# Editing a nanobody against a bacterial CSD domain-containing protein

The target is a bacterial CSD domain-containing protein: MSDRQTGTVKWFDRVKGYGFIVQAQGPELFVHHKSVNGGHAVKQLIAGQPVSYIAAEGKLGKGMQAEHVEAL

The starting nanobody, numbered sequentially rather than by an antibody scheme: QVKLEESGGGLVQAGGSLRLSCAASGRTSSIDLMGWFRQTPGKERELVAAIMWPGGFAHYADSVKGRFTISRDNAKSTVYLQMNSLKPEDTAVYYCAAYDDRRNSWYWGPGTQVTVSS

Folding the sequences together gives this model.
């Protein structure tokens, strides 16, 4: 039912709260900490972290971001 | 309220070099990440290189690492992409992009064509 994909965090800057994900297929995706799912805890990713996500249509419909990102 | 203008694209022989420029104007104070993406017909737009500040950390797609260098002019909100050892597969429209953290959105330039002939 879900469009969820898996990939690996290439890098994530903890101060700025964003980074990039290497996909199994396709170009790297931008990820912002606000798109990382979690309870009420601070959401952060680290390099090498396996994740699942939905590749979202970016502004103007160009598919450049990961959303609903979950650490695996 | 941010405008991006690319320049420096064109036709070049394989093995050659080009330097792309992207000037950001407008309300740029919240911009701290800019980069270059490229797209060929029928394919998704793909990240080529990005640079963030302060610190000047640069990130490259594996396909261009070692051949392309991204840099920034801190004084002018301008980023550059030096493209060396160009290959026909680098042929694409290259787009400058800037992430605005306050608006949680990307700004894009209109794109510049790079064509690498053999």
């Amino acid at each position: 039912m879900s469009d969820r994909q898996t990939g690996t965090v290439k890098w994530f800057d903890r101060v700025k709260g964003y980074g990039f994900i290497v996909q199994a297929q396709g170009p790297e995706l931008f990820v912002h900490h606000k798109s990382v799912n979690g309870g009420h805890a601070v959401k952060q990713l680290i390099a090498g972290q396996p994740v699942s996500y939905i590749a979202a249509e970016g502004k103007l419909g160009k598919g450049m971001q990961a959303e609903h990102v979950e650490a695996l | 309220q941010v405008k991006l203008e690319e320049s420096g694209g064109g036709l070049v022989q394989a093995g050659g070099s080009l330097r792309l420029s992207c000037a950001a104007s407008g309300r740029t104070s919240s911009i701290d990440l800019m980069g270059w993406f490229r797209q060929t017909p029928g394919k998704e737009r793909e990240l080529v290189a990005a640079i963030m500040w302060p610190g000047g950390f640069a990130h490259y797609a594996d396909s261009v690492k070692g051949r392309f260098t991204i840099s920034r002019d801190n004084a002018k909100s301008t980023v550059y992409l030096q493209m060396n050892s160009l290959k026909p597969e680098d042929t694409a429209v290259y787009y400058c992009a800037a992430y605005d953290d306050r608006r949680n959105s990307w700004y894009w330039g209109p794109g510049t064509q790079v064509t690498v002939s053999s």

All structures and binding effects described here are computed, and none has been measured.

## CDR3 and CDR1 at the aromatic surface

The first step changes Y to T at position 99, in the binder's CDR3, and the result is a large predicted loss. Y99 rests against target F30 and H32, whereas the threonine variant cannot be placed reliably on the target. A small, branched side chain probably cannot stand in for a ring here.

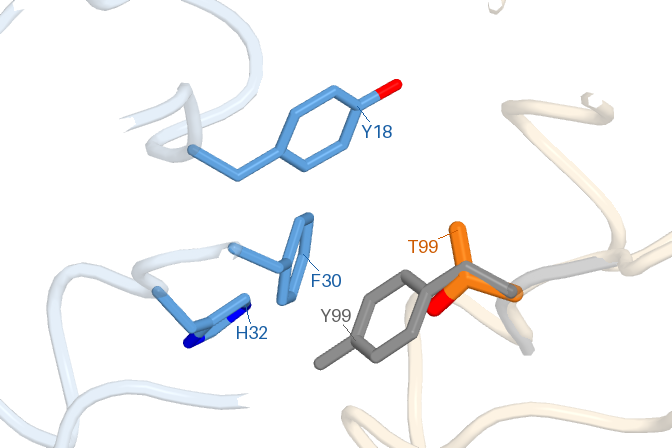
Y to T at position 99, overlaid on the earlier pose, with the old side chain gray, the new one orange, and target Y18, F30 and H32 blue. Only one of the repeated predictions is pictured each time, with dashes for its possible hydrogen bonds; only those that persist from model to model count as bonds in the text.

Changing Y to I at position 99 comes out behind the starting design in the prediction. The binding geometry is again uncertain, but the result suggests that hydrophobicity alone is not enough beside target F30 and H32, and that a flat shape matters.

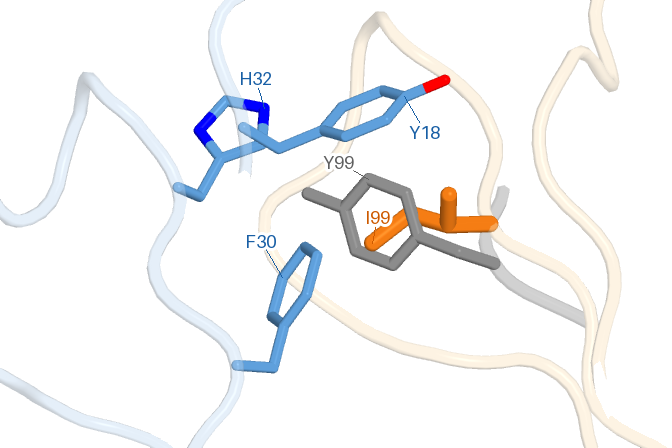
Y to I at position 99, with target Y18, F30 and H32.

In CDR1, L to P at position 33 is predicted to be advantageous. Like leucine, proline lies against target Y18 and F30, and it may steady the loop while keeping that nonpolar contact. Elsewhere, binder D32 settles against target Y18, D101 gains a backbone hydrogen bond to target K34, and N104 bonds to target S35, while binder Y60 loses a backbone bond to target K10. This variant becomes the working design.

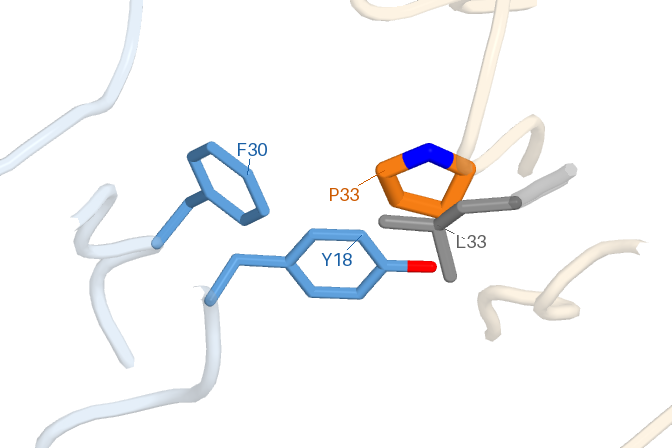
L to P at position 33, with target Y18 and F30.

## CDR2 and the edge of CDR3

The next step pairs P to I at position 54 with F to L at position 57, both in CDR2, and is computed to be unfavorable. Binder P54 only grazes target K16; I54 makes a backbone hydrogen bond to it, but binder W53 loses its own. Meanwhile, L57 fails to keep the contact that F57 has with target W11. Losing that aromatic pairing is a plausible cause, though the edits are not separated.

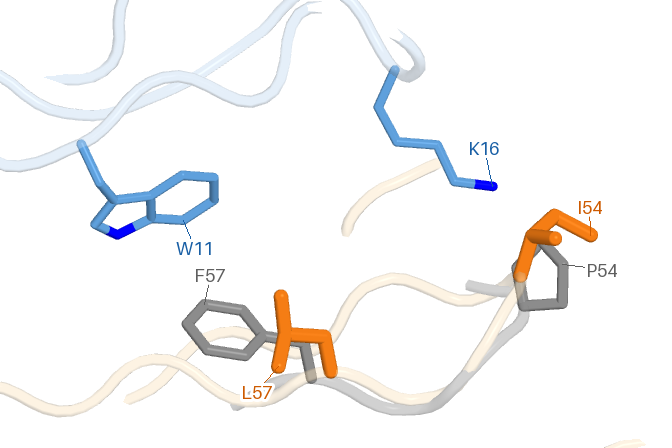
P to I at position 54 and F to L at position 57, with target W11 and K16.

R to Q at position 103 leaves the prediction essentially unchanged. This CDR3 arginine only brushes target L60 and G61, and glutamine finds no lasting partner, so little seems to be at stake. The working design keeps R103.

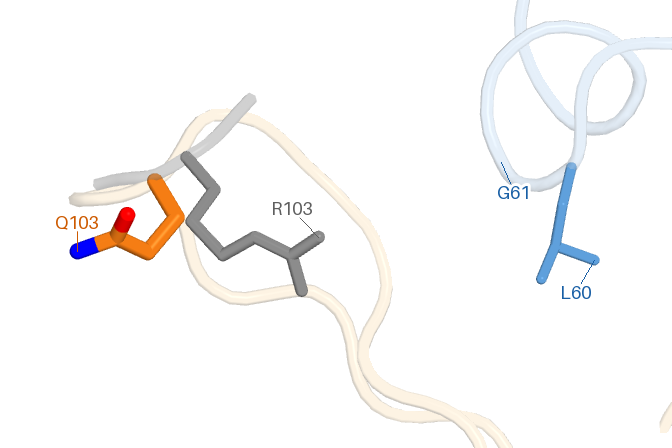
R to Q at position 103, with target L60 and G61.

## Around target Y18, F30 and H32

Combining P to Y at position 33 with Y to T at position 99 is predicted to be severely damaging. Both original residues contact target F30, and without them no dependable arrangement emerges. Since T99 alone already gives a large predicted loss, this says little about tyrosine at 33.

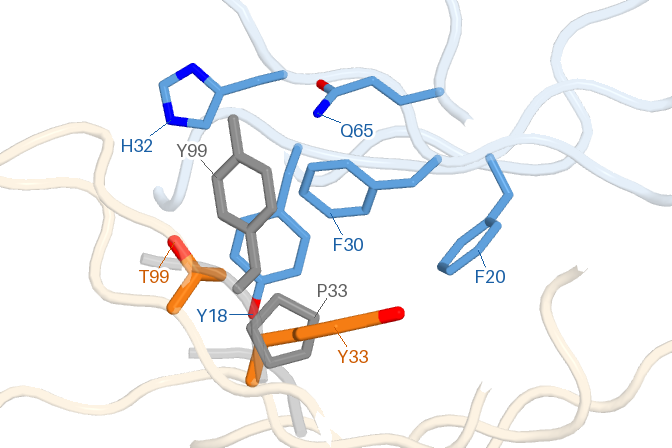
P to Y at position 33 and Y to T at position 99, with target Y18, F20, F30, H32 and Q65.

P to V at position 33, together with D to P at position 101 in CDR3, gives a predicted loss. Valine still meets target Y18 and F30. P101 retains the backbone bond to target K34, but lacks the carboxylate that hydrogen bonds to target H32 and forms a salt bridge with K34. Binder D32 also loses its hold on target K16 and Y18. New bonds from binder N104 and W106 to target Q65 apparently do not compensate, and either edit could be responsible.

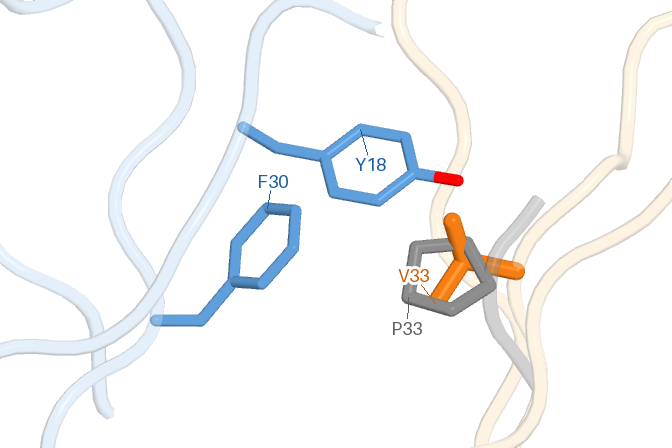
P to V at position 33, with target Y18 and F30.

With Y to H at position 99, the variant comes out ahead in the prediction. Histidine preserves the contacts with target F30 and H32 and adds a hydrogen bond to target Q65. Nearby, binder N104 now nestles against target H32 and K34 and also bonds to Q65. Taken with threonine and isoleucine, this suggests a site that prefers a flat ring, especially a compact one able to hydrogen bond. H99 joins P33 in the working design.

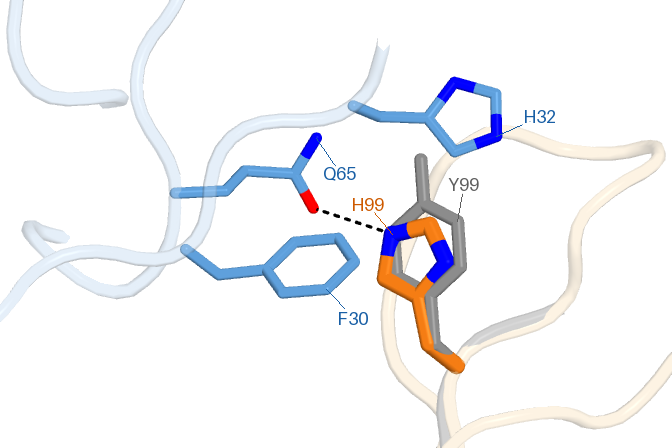
Y to H at position 99, with target F30, H32 and Q65.

## Polar contacts across the three loops

D to R at position 32 in CDR1 and H to M at position 59 in CDR2 are together computed to be strongly unfavorable. Binder D32 forms a salt bridge with target K16 and a hydrogen bond with Y18. Binder H59 sits against target K10, W11 and F20, hydrogen bonding to W11 and E28. The variant has no trustworthy placement; repulsion between arginine and target K16, loss of the histidine's bonds, or both could explain it.

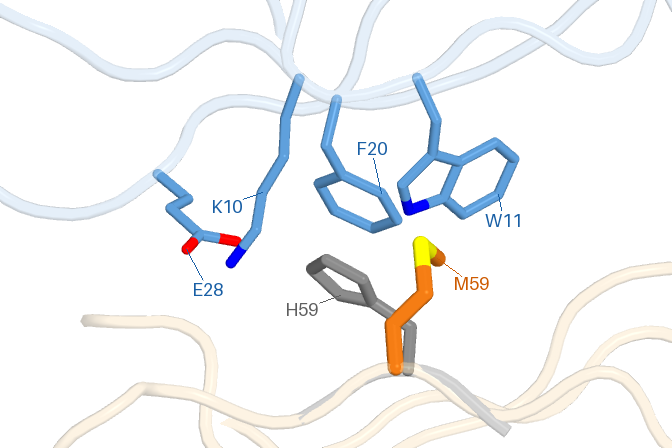
H to M at position 59, overlaid on the earlier pose, with target K10, W11, F20 and E28.

A step combining D to P at position 32 with S to R at position 105 comes out behind in the prediction. Proline gives up the aspartate's contacts with target K16 and Y18. Binder P33 also leaves target F30, and binder M52 and W53 lose contacts with K16. In CDR3, serine skims target Q65, and arginine only skims Q65 and L60. The contacts point toward position 32, without isolating it.

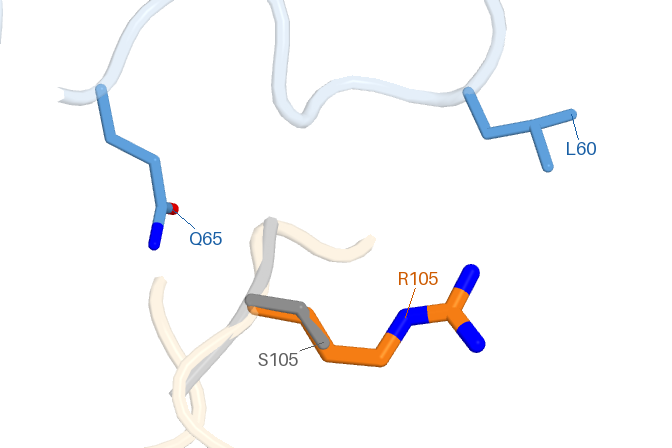
S to R at position 105, with target L60 and Q65.

On its own, H to V at position 59 brings a large predicted loss, and the complex can no longer be modelled with confidence. Valine has neither a ring to lay against target W11 and F20 nor side-chain nitrogens to bond with W11 and E28. Binder H59 therefore looks like an anchor, and it stays.

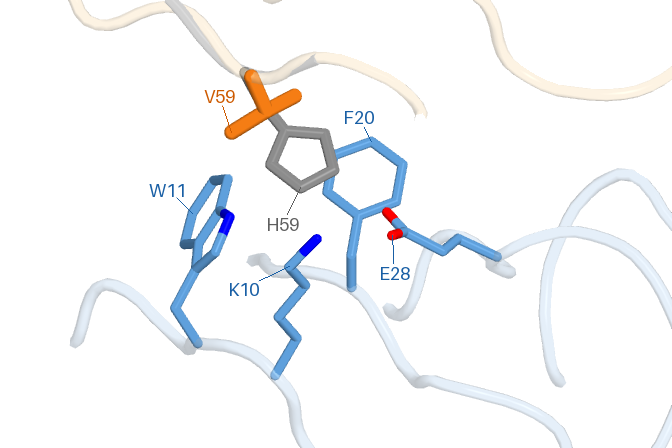
H to V at position 59, overlaid on the earlier pose, with target K10, W11, F20 and E28.

## The flanks near target K34 and K16

R to K at position 102 is predicted to be tolerated, with no real change. Both CDR3 side chains are positive and make only glancing contact with target K34. The edit is not carried forward.

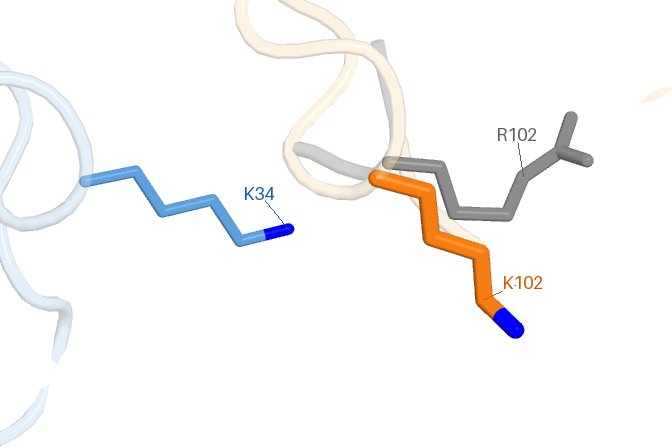
R to K at position 102, with target K34.

In CDR2, M to S at position 52 with A to T at position 58 comes out level in the prediction. Methionine lies across target W11, D13, K16 and Y18, while serine scarcely reaches K16 and Y18. Neither residue at 58 engages the target steadily, and binder W108 loses contact with target L60. The contacts do not explain why these losses cost so little. Neither edit is kept at this step.

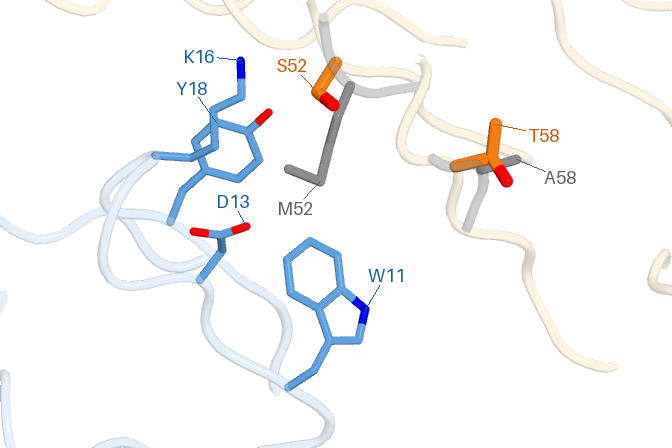
M to S at position 52 and A to T at position 58, with target W11, D13, K16 and Y18.

Changing N to Q at position 104 in CDR3 is predicted to be damaging. Asparagine fits beside the target's short helix, hydrogen bonding to S35 and to Q65 in a nearby loop. Glutamine stays against target H32 and K34 and keeps the backbone bond to Q65, but trades those side-chain bonds for one to H32. Binder H99 loses contact with H32, and binder D101 swaps its backbone bond to K34 for a salt bridge. The extra methylene seems to put a closely fitted network out of register.

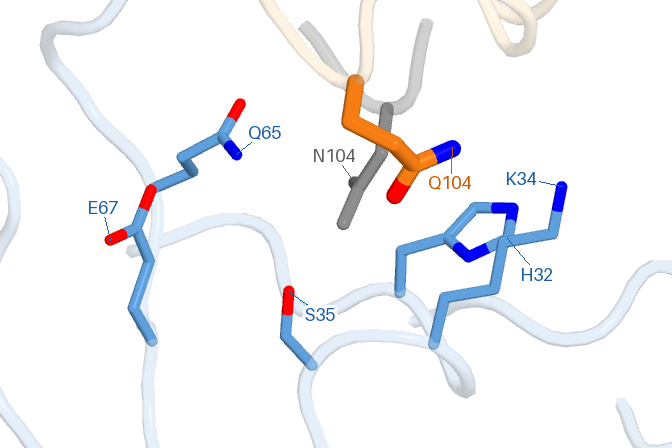
N to Q at position 104, with target H32, K34, S35, Q65 and E67.

## CDR1 and CDR2 around target Y18

P to K at position 33 comes out far behind in the prediction. Proline covers target Y18 and F30, whereas the lysine variant finds no well-defined position on the target. A long, charged side chain probably suits this spot poorly, since leucine, proline and valine, all nonpolar, each maintain the contact.

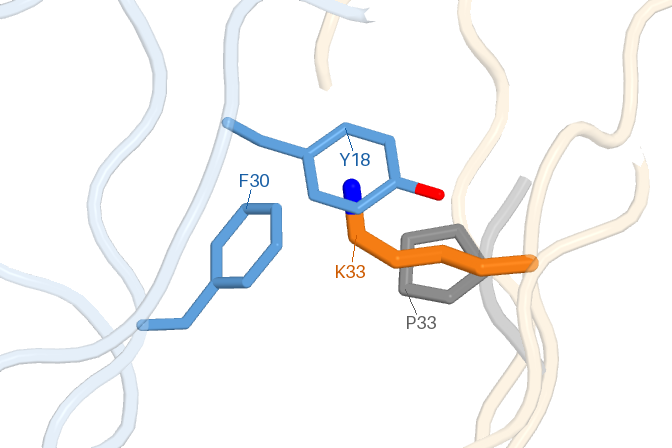
P to K at position 33, overlaid on the earlier pose, with target Y18 and F30.

M to S at position 52 combined with G to D at position 55 yields a predicted gain. Of methionine's contacts, serine keeps only target K16. Glycine has no steady partner, but D55 forms a salt bridge with that lysine, while binder D32 loses its own bridge to it and binder W53 loses its backbone bond. Because S52 appeared earlier in a neutral pair, the aspartate is the likelier contributor, although it is never tested alone and may need the room that serine leaves. Both edits enter the working design.

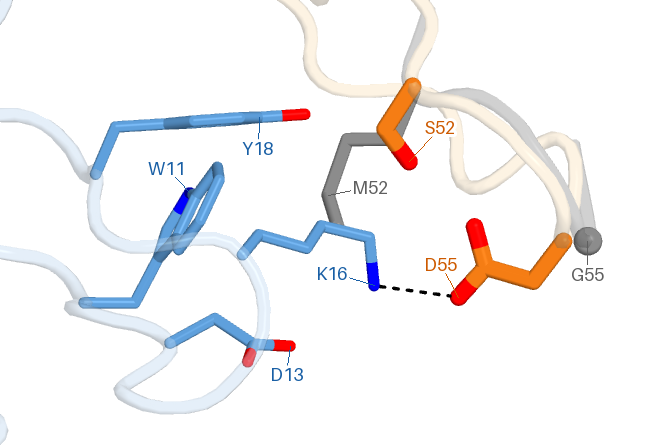
M to S at position 52 and G to D at position 55, with target W11, D13, K16 and Y18.

## The whole interface

The best design overall carries P33, S52, D55 and H99: QVKLEESGGGLVQAGGSLRLSCAASGRTSSIDPMGWFRQTPGKERELVAAISWPDGFAHYADSVKGRFTISRDNAKSTVYLQMNSLKPEDTAVYYCAAHDDRRNSWYWGPGTQVTVSS

It comes out far ahead of the starting nanobody in the prediction, and its interface is modelled with confidence.

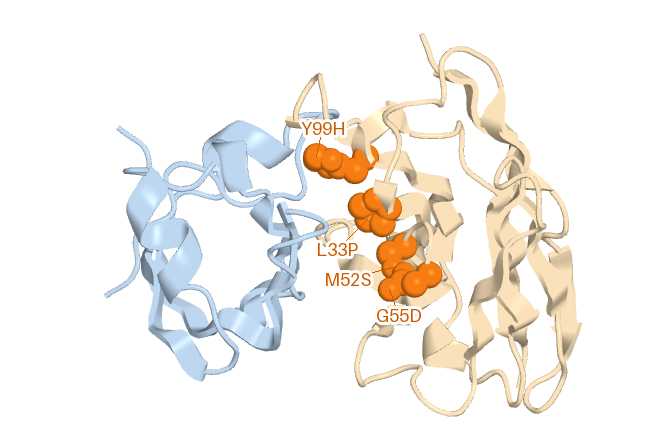
The final complex, with the target pale blue, the binder pale orange, and side chains that differ from the start as orange spheres.

The predictions favor a binder that covers the target's exposed aromatic residues and places hydrogen bonds precisely around them. That means a compact nonpolar residue at binder position 33, best of all proline among those tried, against target Y18 and F30. Position 99 calls for a ring, preferably histidine, against target F30 and H32, and position 59 for a histidine linking target W11 and E28.

Around this core, they favor asparagine at 104 for target S35 and Q65. On the weaker evidence of paired edits, they also favor phenylalanine at 57 for target W11, and aspartates at 32, 55 and 101 for target Y18, K16 and H32, respectively. Position 52 can be small, and 102 and 103 accept the substitutions tried. Binder W106 and the framework contacts with target K10, F20, P27 and M64 also line the interface but remain untested.

The predictions argue against branched side chains in place of the rings at 59 and 99, lysine at 33, and even a slightly longer amide at 104.